The target is a DUF3783 domain-containing protein from Deferribacter.

Target sequence: MSGKKVLACGLDGEQKDLLMDLCSQKGFDYIFAYRNQDDLLIKDILNGAGNFEKGDIHSEVLIMFAGAEQNEIIDFIESYKKVDLPKPLFCMVTEHNLNWSLKELLDHLVKEREEVKRYMQNRNNNK

Starting nanobody, numbered sequentially along the chain: EVQLVESGGGLVQAGGSLRLSCVASGISVEYSWLAWYRQPPGNERDWVATIYLDTIEYADSVKGRFTVSRDNAKNTLYLQMNSLEPEDTATYYCWDYQEAIWGQGTLVTVSS

Predicted complex (target, then binder):
């Protein structure tokens, strides 16, 4: 039973229970990461480094897919939307972001979201 | 509100080519995690290709025949389909992973 995992940040205790249930239904393993792991590399977190039950949760919600086929990711995301979970930053592992720290990953995703917002606003203003 | 609108489908003979378009609004194709999927008649949706950052991945069945590209100025994702086979007959959809939104689809029919 290997391969597909979800790395999640930003969920509280009830939300973690909901995600664990969804992962079980879809055959995914899961790892929850916390702010005290911000300096750890994604590849190390996925291999279990620094796995703490107690830690400050991130303000951003992350759902990161590792080792899943694209059909499995879409099925998971469609089911996730039906669960009472907050809207997350979705992403997947790449050969590049495996070597980023957790903080670098989250900062990158937040920056992308903000750049898209500015870009779309500027385009609307120019019309 | 995020919308994806596919176009460019039609009837084509085997060996032919088509280019599909997915025009996006409410997102930027440049920064988005997007895919092409297809649903053959009477079957479930099947993955075709995904683009994420600088990475493009293709299903084995379409590698070398299909190419994904972007036109950021038109906020449009393209699927160039060459050497089409009857097995490529399907409704083709674009999908945004972050917003979990499908377009309405465009039908491609490949005749022998």
């Amino acid at each position: 039973m290997s391969g597909k995992k979800v790395l999640a940040c930003g969920l509280d205790g009830e939300q973690k229970d909901l995600l664990m249930d969804l992962c079980s239904q879809k055959g995914f393993d899961y790892i929850f990461a916390y702010r005290n792991q911000d300096d750890l590399l994604i590849k190390d977190i996925l291999n279990g480094a620094g796995n703490f039950e107690k830690g400050d949760i991130h303000s951003e919600v992350l759902i990161m897919f590792a080792g899943a086929e694209q059909n499995e990711i879409i099925d998971f995301i469609e089911s996730y939307k039906k669960v009472d979970l907050p809207k997350p930053l979705f992403c997947m592992v790449t050969e590049h972001n495996l070597n980023w720290s957790l903080k670098e990953l989250l900062d990158h995703l937040v920056k992308e979201r903000e750049e898209v917002k500015r870009y779309m606003q500027n385009r609307n203003n120019n019309k | 509100e995020v919308q994806l609108v596919e176009s460019g489908g039609g009837l084509v003979q085997a060996g032919g080519s088509l280019r599909l378009s997915c025009v996006a609004s409410g997102i930027s194709v440049e920064y988005s995690w997007l895919a092409w999927y297809r649903q053959p008649p009477g079957n479930e949706r099947d993955w075709v290709a995904t683009i994420y950052l600088d990475t493009i991945e293709y299903a084995d069945s379409v590698k070398g025949r299909f190419t994904v590209s972007r036109d950021n100025a038109k906020n449009t994702l393209y699927l160039q389909m060459n050497s089409l086979e009857p097995e490529d007959t399907a409704t083709y959809y674009c999908w945004d992973y972050q917003e979990a939104i499908w377009g309405q689809g465009t039908l491609v029919t490949v005749s022998s």

All structures and binding outcomes here are predictions from modelled interfaces, not measurements.

Round 1 tests Q98P+A100I in CDR3, which is predicted to bind far more weakly than the parent, the best design so far. The parent's Gln98 hydrogen-bonds to the backbone of target Pro88 and Phe90, and its Ala100 rests against target Lys81. Proline cannot donate such bonds, but the variant has no reliable modelled pose and neither substitution can be singled out.

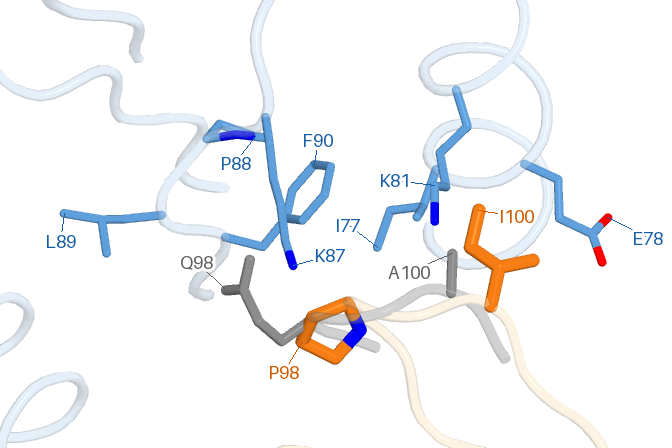
Q98P+A100I near target Lys81, Pro88 and Phe90, with old side chains in gray, new ones in orange and target residues in blue. In every panel, a dashed line is a polar contact in that particular model; the description keeps to bonds found in a majority of the models.

In round 2, Y52F in CDR2 is expected to reduce affinity sharply. Binder Tyr52 lies against target Cys91, Met92 and Thr94, and phenylalanine keeps the latter two. This small change in contacts does not explain so large a loss.

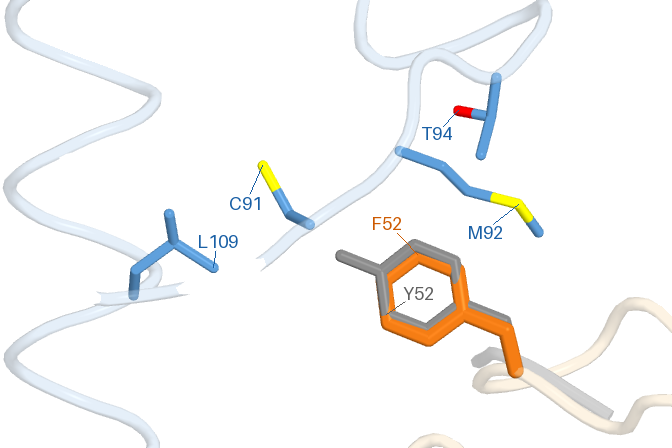
Y52F beside target Cys91, Met92 and Thr94.

Round 3, Y31D+E99K, is predicted to destabilize the complex severely. In CDR1, a ring touching target Val116 gives way to a carboxylate close to target Glu112. In CDR3, Lys99 loses the salt bridge to target Lys87 and the backbone hydrogen bond to target Lys81. Both substitutions bring a charge toward a like charge, so either could be responsible.

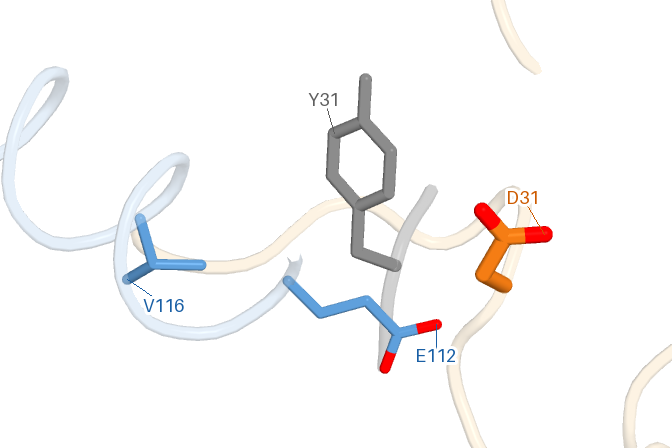
Y31D beside target Glu112 and Val116.

With S28L+T55H, round 4 is predicted to improve binding. In CDR1, Ser28 reaches only target Tyr119, whereas leucine also covers Val116 and Met120 on the same helix. In CDR2, His55 settles against target Met92 and Thr94, where threonine had no stable contact. Binder Tyr31 also gains a hydrogen bond to target Glu115. Added burial at either site may contribute, and this variant becomes the parent.

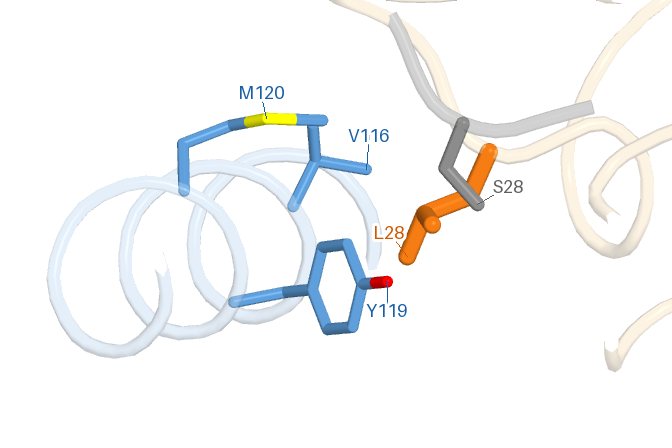
S28L beside target Val116, Tyr119 and Met120.

Round 5 introduces G26W+Y52L and is predicted to leave binding about the same. Trp26 in CDR1 reaches target Met120 and Asn124, while Leu52 only grazes the target Cys91, Met92 and Thr94 that tyrosine covered. Binder His55 gains a hydrogen bond to target Glu95. Gains and losses may cancel, and the parent is retained.

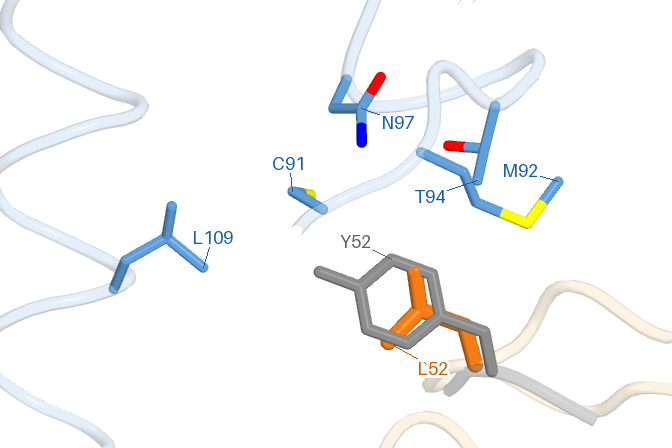
Y52L near target Cys91, Met92 and Thr94.

The round 6 variant, Y97L in CDR3, is expected to be a much weaker binder. Tyr97 hydrogen-bonds to target Gln70 and lies against target Ile73 and Ile77; leucine keeps only Ile77 and adds Phe90. Binder Trp33 also loses target Phe65, Ile73 and Phe90, suggesting that the ring at position 97 supports a larger hydrophobic cluster.

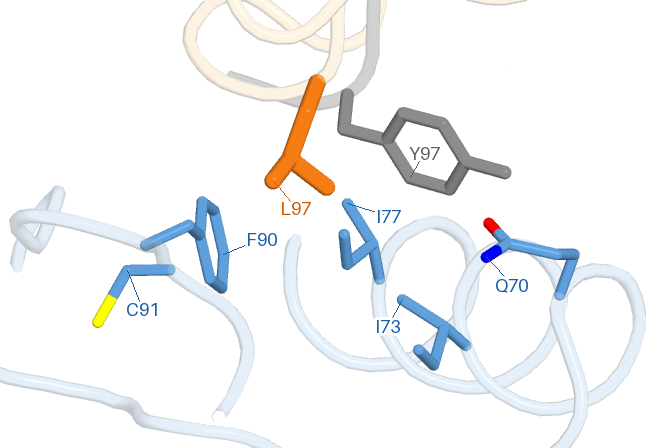
Y97L among target Gln70, Ile73, Ile77 and Phe90.

For Y52Q+Y97F in round 7, predicted affinity is essentially unchanged, and the parent stays. Phe97 gives up the hydrogen bond to target Gln70 but keeps target Ile73 and Ile77, so the ring appears to matter more than its hydroxyl. Gln52 trades tyrosine's broader coverage for contact with target Met92 and a hydrogen bond to its backbone.

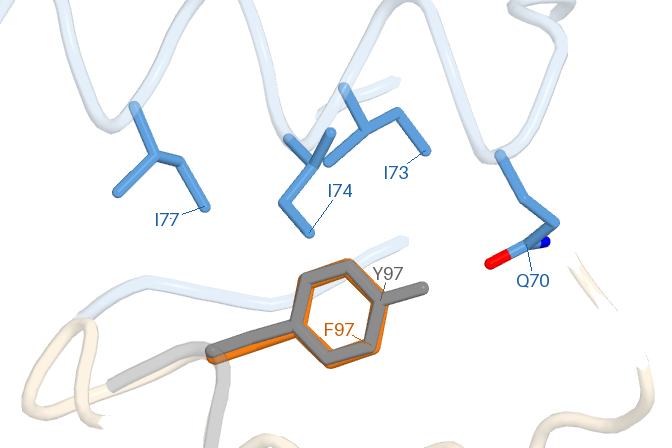
Y97F beside target Gln70, Ile73 and Ile77.

Round 8 combines I27Y+T50D and is predicted to impair binding greatly. CDR1 position 27 stays at the fringe of target Val116 and Met120, and Asp50 in CDR2 keeps threonine's hydrogen bond to target Gln70. Elsewhere, hydrogen bonds from binder Tyr31 to target Glu115 and from binder Tyr97 to target Gln70 disappear. Partly burying a charge at position 50 may be costly, though the pair does not isolate this.

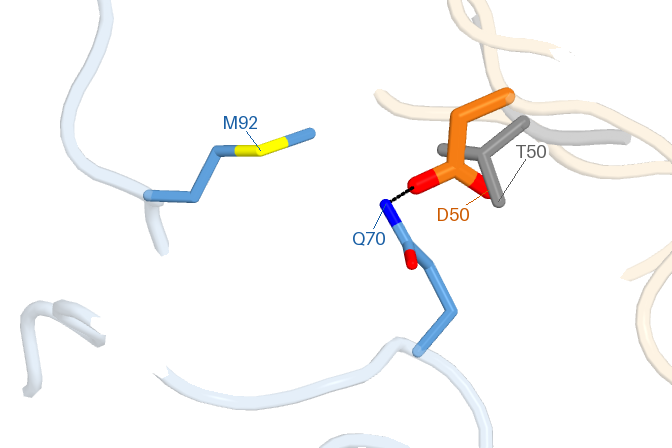
T50D beside target Gln70 and Met92.

In round 9, W33N+Q98W is predicted to bind far more weakly. Trp33 in CDR1 normally spans target Phe65, Ile73, Phe90, Cys91 and Met92, a hydrophobic surface that a small amide is ill suited to cover. Trp98 replaces the glutamine that bonds to the target backbone. No dependable pose emerges, and the effects cannot be separated.

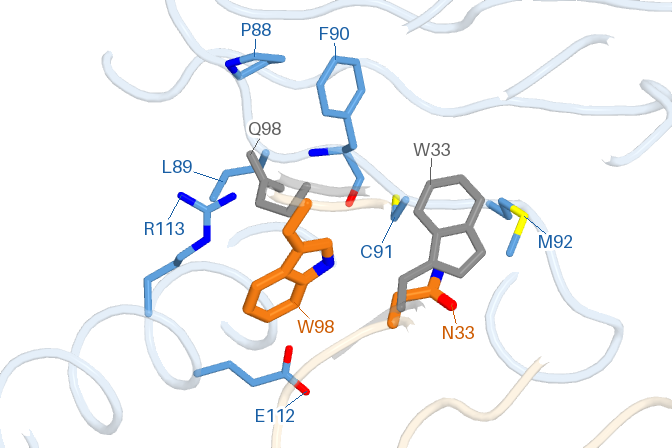
W33N+Q98W near target Pro88, Phe90, Cys91 and Met92.

Y97R, in round 10, is expected to reduce affinity drastically. The variant cannot be placed on the target with confidence, so its contacts are unknown. A flexible, charged side chain is probably a poor replacement for a ring lying against target Ile73 and Ile77.

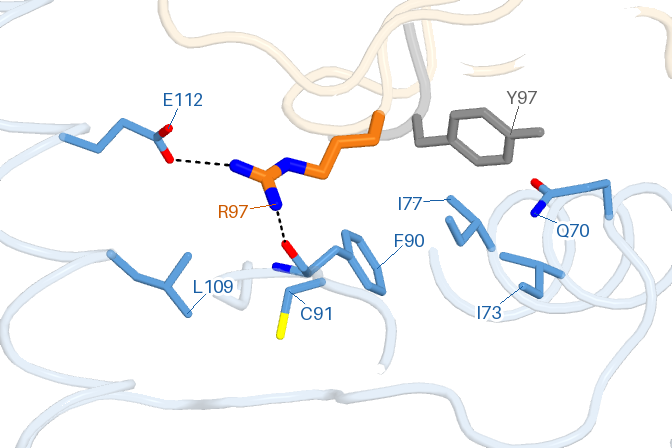
Y97R near target Gln70, Ile73 and Ile77.

Round 11 tests Q98E, which is predicted to destabilize the complex. Glu98 keeps a hydrogen bond to the backbone of target Phe90 and forms a salt bridge with target Arg113, but loses the bond to target Pro88 and the snug fit against Phe90. An amide can both donate and accept hydrogen bonds, while a carboxylate only accepts, which may explain why the new salt bridge does not compensate.

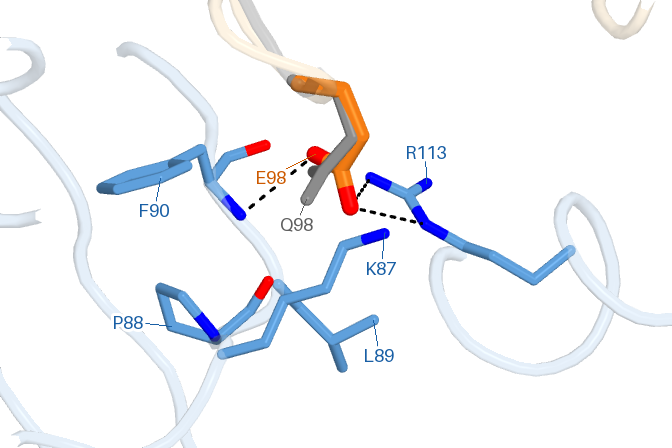
Q98E near target Pro88, Phe90 and Arg113.

Round 12 changes CDR2 with Y52E+H55S+E57Y, giving what is expected to be a weaker binder. Glu52 and Ser55 make only glancing contact where the parent's rings cover target Met92 and Thr94, and Tyr57 loses glutamate's hydrogen bond to target Gln70. The loop appears to loosen its hold, with no single substitution identifiable as the cause.

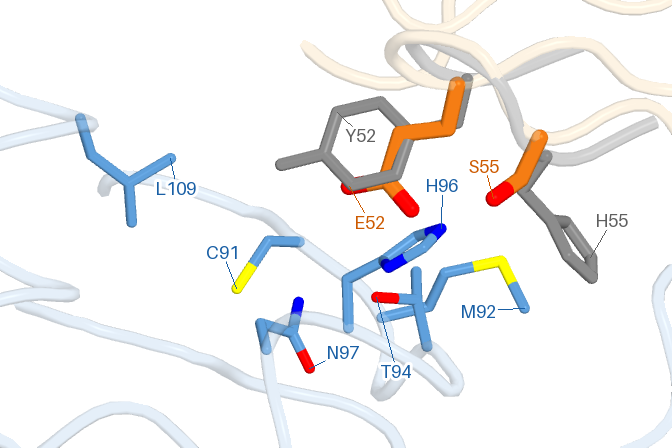
Y52E+H55S near target Cys91, Met92, Thr94 and His96.

In round 13, G26K+I27V makes no appreciable difference to predicted binding and is not kept. Lys26 gains contact with target Met120, and Val27, like isoleucine, only brushes the target helix around Val116. This part of CDR1 seems peripheral to the interface.

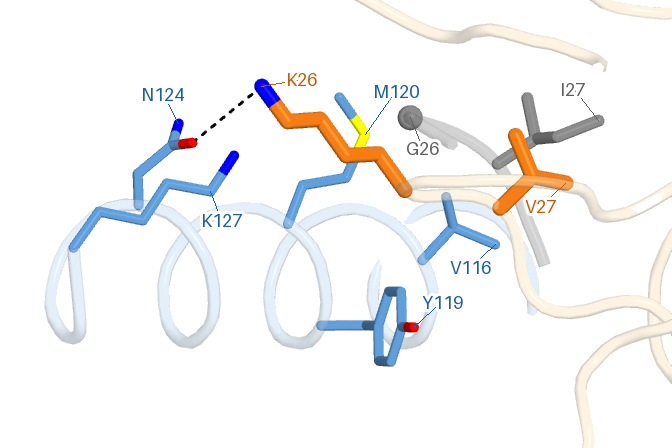
G26K+I27V near target Val116, Tyr119 and Met120.

The round 14 pair, I27V+E99D, is expected to bind about as tightly as the parent, which is retained. Binder position 27 remains marginal. Asp99 loses the backbone hydrogen bond to target Lys81 but preserves the salt bridge to target Lys87, suggesting that charge matters more than length here.

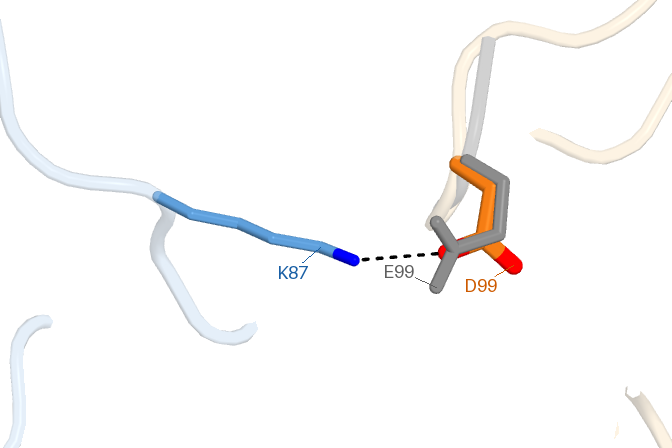
E99D beside target Lys87.

Round 15, I27Y+L28I+W95F, leaves the predicted stability of the complex about level and is set aside. Tyr27 hardly reaches the target, while Ile28 keeps target Val116 and Tyr119 and exchanges Met120 for Glu115. In CDR3, Phe95 retains target Ile74 but loses tryptophan's contact with target Glu78. Tolerance of Tyr27 here points toward Asp50 as the likelier problem in round 8.

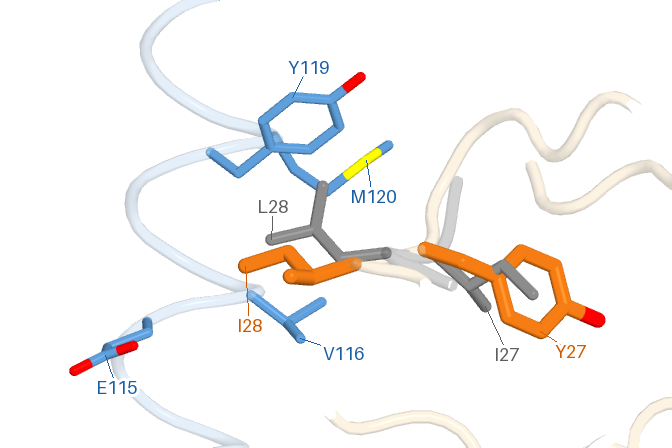
I27Y+L28I near target Glu115, Val116, Tyr119 and Met120.

With D54E+E57L in round 16, expected affinity is much the same, so the parent stands. In CDR2, Glu54 preserves aspartate's hydrogen bond to target His96. Leu57 gives up the hydrogen bond to target Gln70, which therefore appears dispensable.

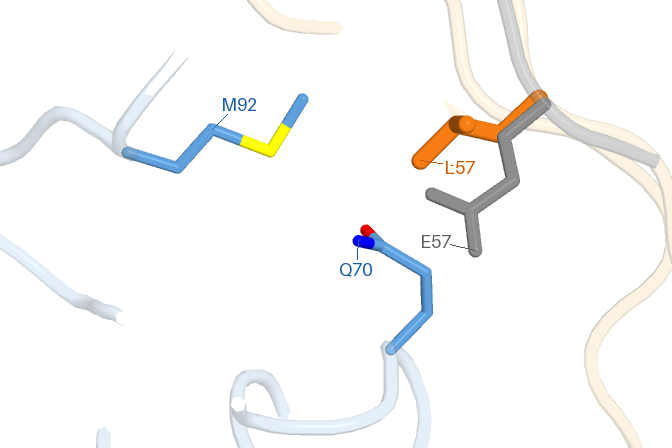
E57L near target Gln70 and Met92.

Round 17 brings together E30K+D54E+Y97F and is predicted to bind more tightly, becoming the parent. Phe97 again keeps target Ile73 and Ile77 without bonding to target Gln70, and Glu54 now leans against target His96 instead of hydrogen-bonding to it. CDR1 position 30 has no lasting contact before or after. D54E and Y97F each appeared in neutral combinations, so Lys30 may help, perhaps through long-range electrostatics, but the contacts do not explain the gain.

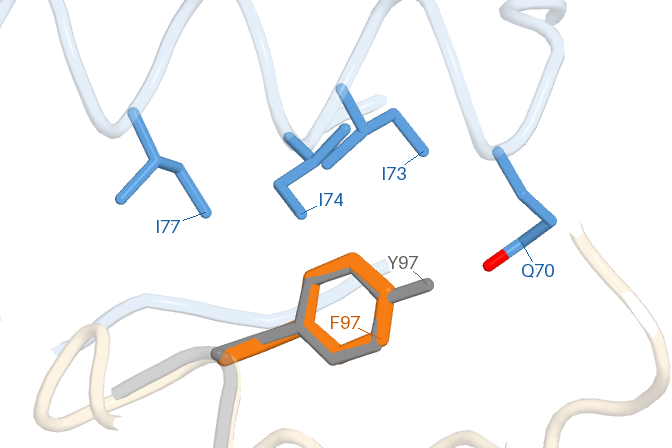
Y97F beside target Gln70, Ile73, Ile74 and Ile77.

In round 18, W95L is expected to enhance affinity and is carried forward. Leucine keeps tryptophan's contact with target Ile74. Binder Trp33 gains target Ile77 and binder His55 hydrogen-bonds to target Glu95, while binder Tyr37 and Trp102 lose target Ile74 and binder Ala100 loses target Lys81. The smaller side chain may let the hydrophobic cluster settle more favorably, although the contact changes are mixed.

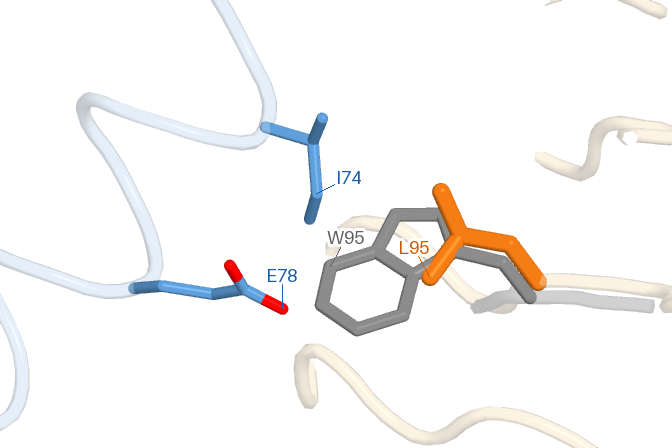
W95L beside target Ile74 and Glu78.

Round 19 tests Y52F+F97E, which is predicted to impair binding. Phe52 keeps target Cys91, Met92 and Thr94, but Glu97 only skims the target Ile73, Ile74 and Ile77 that phenylalanine covered. Hydrogen bonds from binder Tyr37 to target Asn71 and from binder His55 to target Glu95 also disappear. A carboxylate suits this nonpolar patch poorly, but Y52F was unfavorable alone in round 2, so both may contribute.

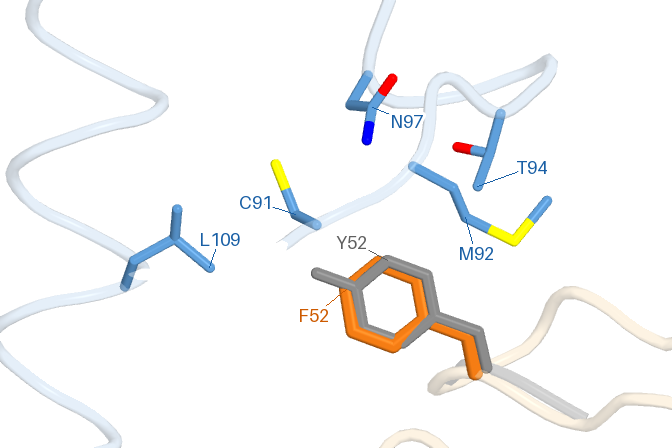
Y52F beside target Cys91, Met92 and Thr94.

The best design is the round 18 variant, carrying S28L+E30K+D54E+T55H+W95L+Y97F. It is predicted to bind far more tightly than the starting nanobody, with a confidently modelled interface.

Final sequence: EVQLVESGGGLVQAGGSLRLSCVASGILVKYSWLAWYRQPPGNERDWVATIYLEHIEYADSVKGRFTVSRDNAKNTLYLQMNSLEPEDTATYYCLDFQEAIWGQGTLVTVSS

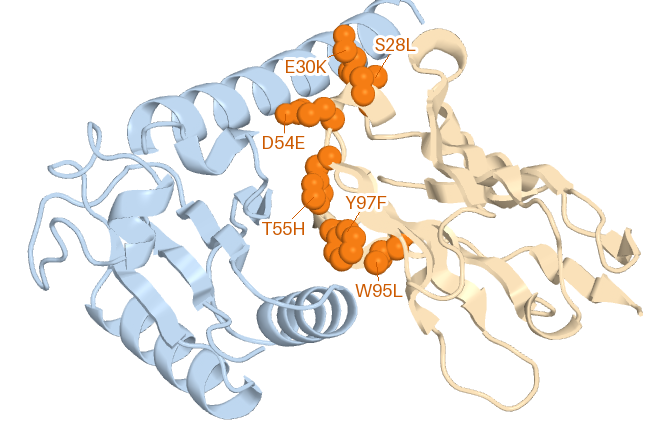
The final complex, with the target in pale blue, the binder in pale orange and side chains that differ from the start as orange spheres.

The predictions favor a hydrophobic center on this target. Binder Trp33 covers the target surface formed by Phe65, Ile73, Ile77 and Phe90 to Met92, while an aromatic ring at binder position 97 and a compact leucine at 95 meet the target helix bearing Ile73, Ile74 and Ile77. On one flank, binder Leu28 and Tyr31 engage the target helix from Glu112 to Tyr119. On another, binder Tyr52 and His55 cover target Met92 and Thr94, although leucine or glutamine at 52 is tolerated in combination with other substitutions.

The favored polar partners are glutamine at binder position 98 for the backbone of target Pro88 and Phe90, an acidic residue at 99 for target Lys87, and neutral threonine at 50 for target Gln70. Binder positions 26, 27 and 57 appear more permissive. The predictions argue against leucine or a charged residue at binder position 97, glutamate at 98 and phenylalanine at 52. On evidence from combined substitutions only, they also disfavor shrinking binder Trp33, placing aspartate at 50, and setting like charges against target Glu112 or Lys87.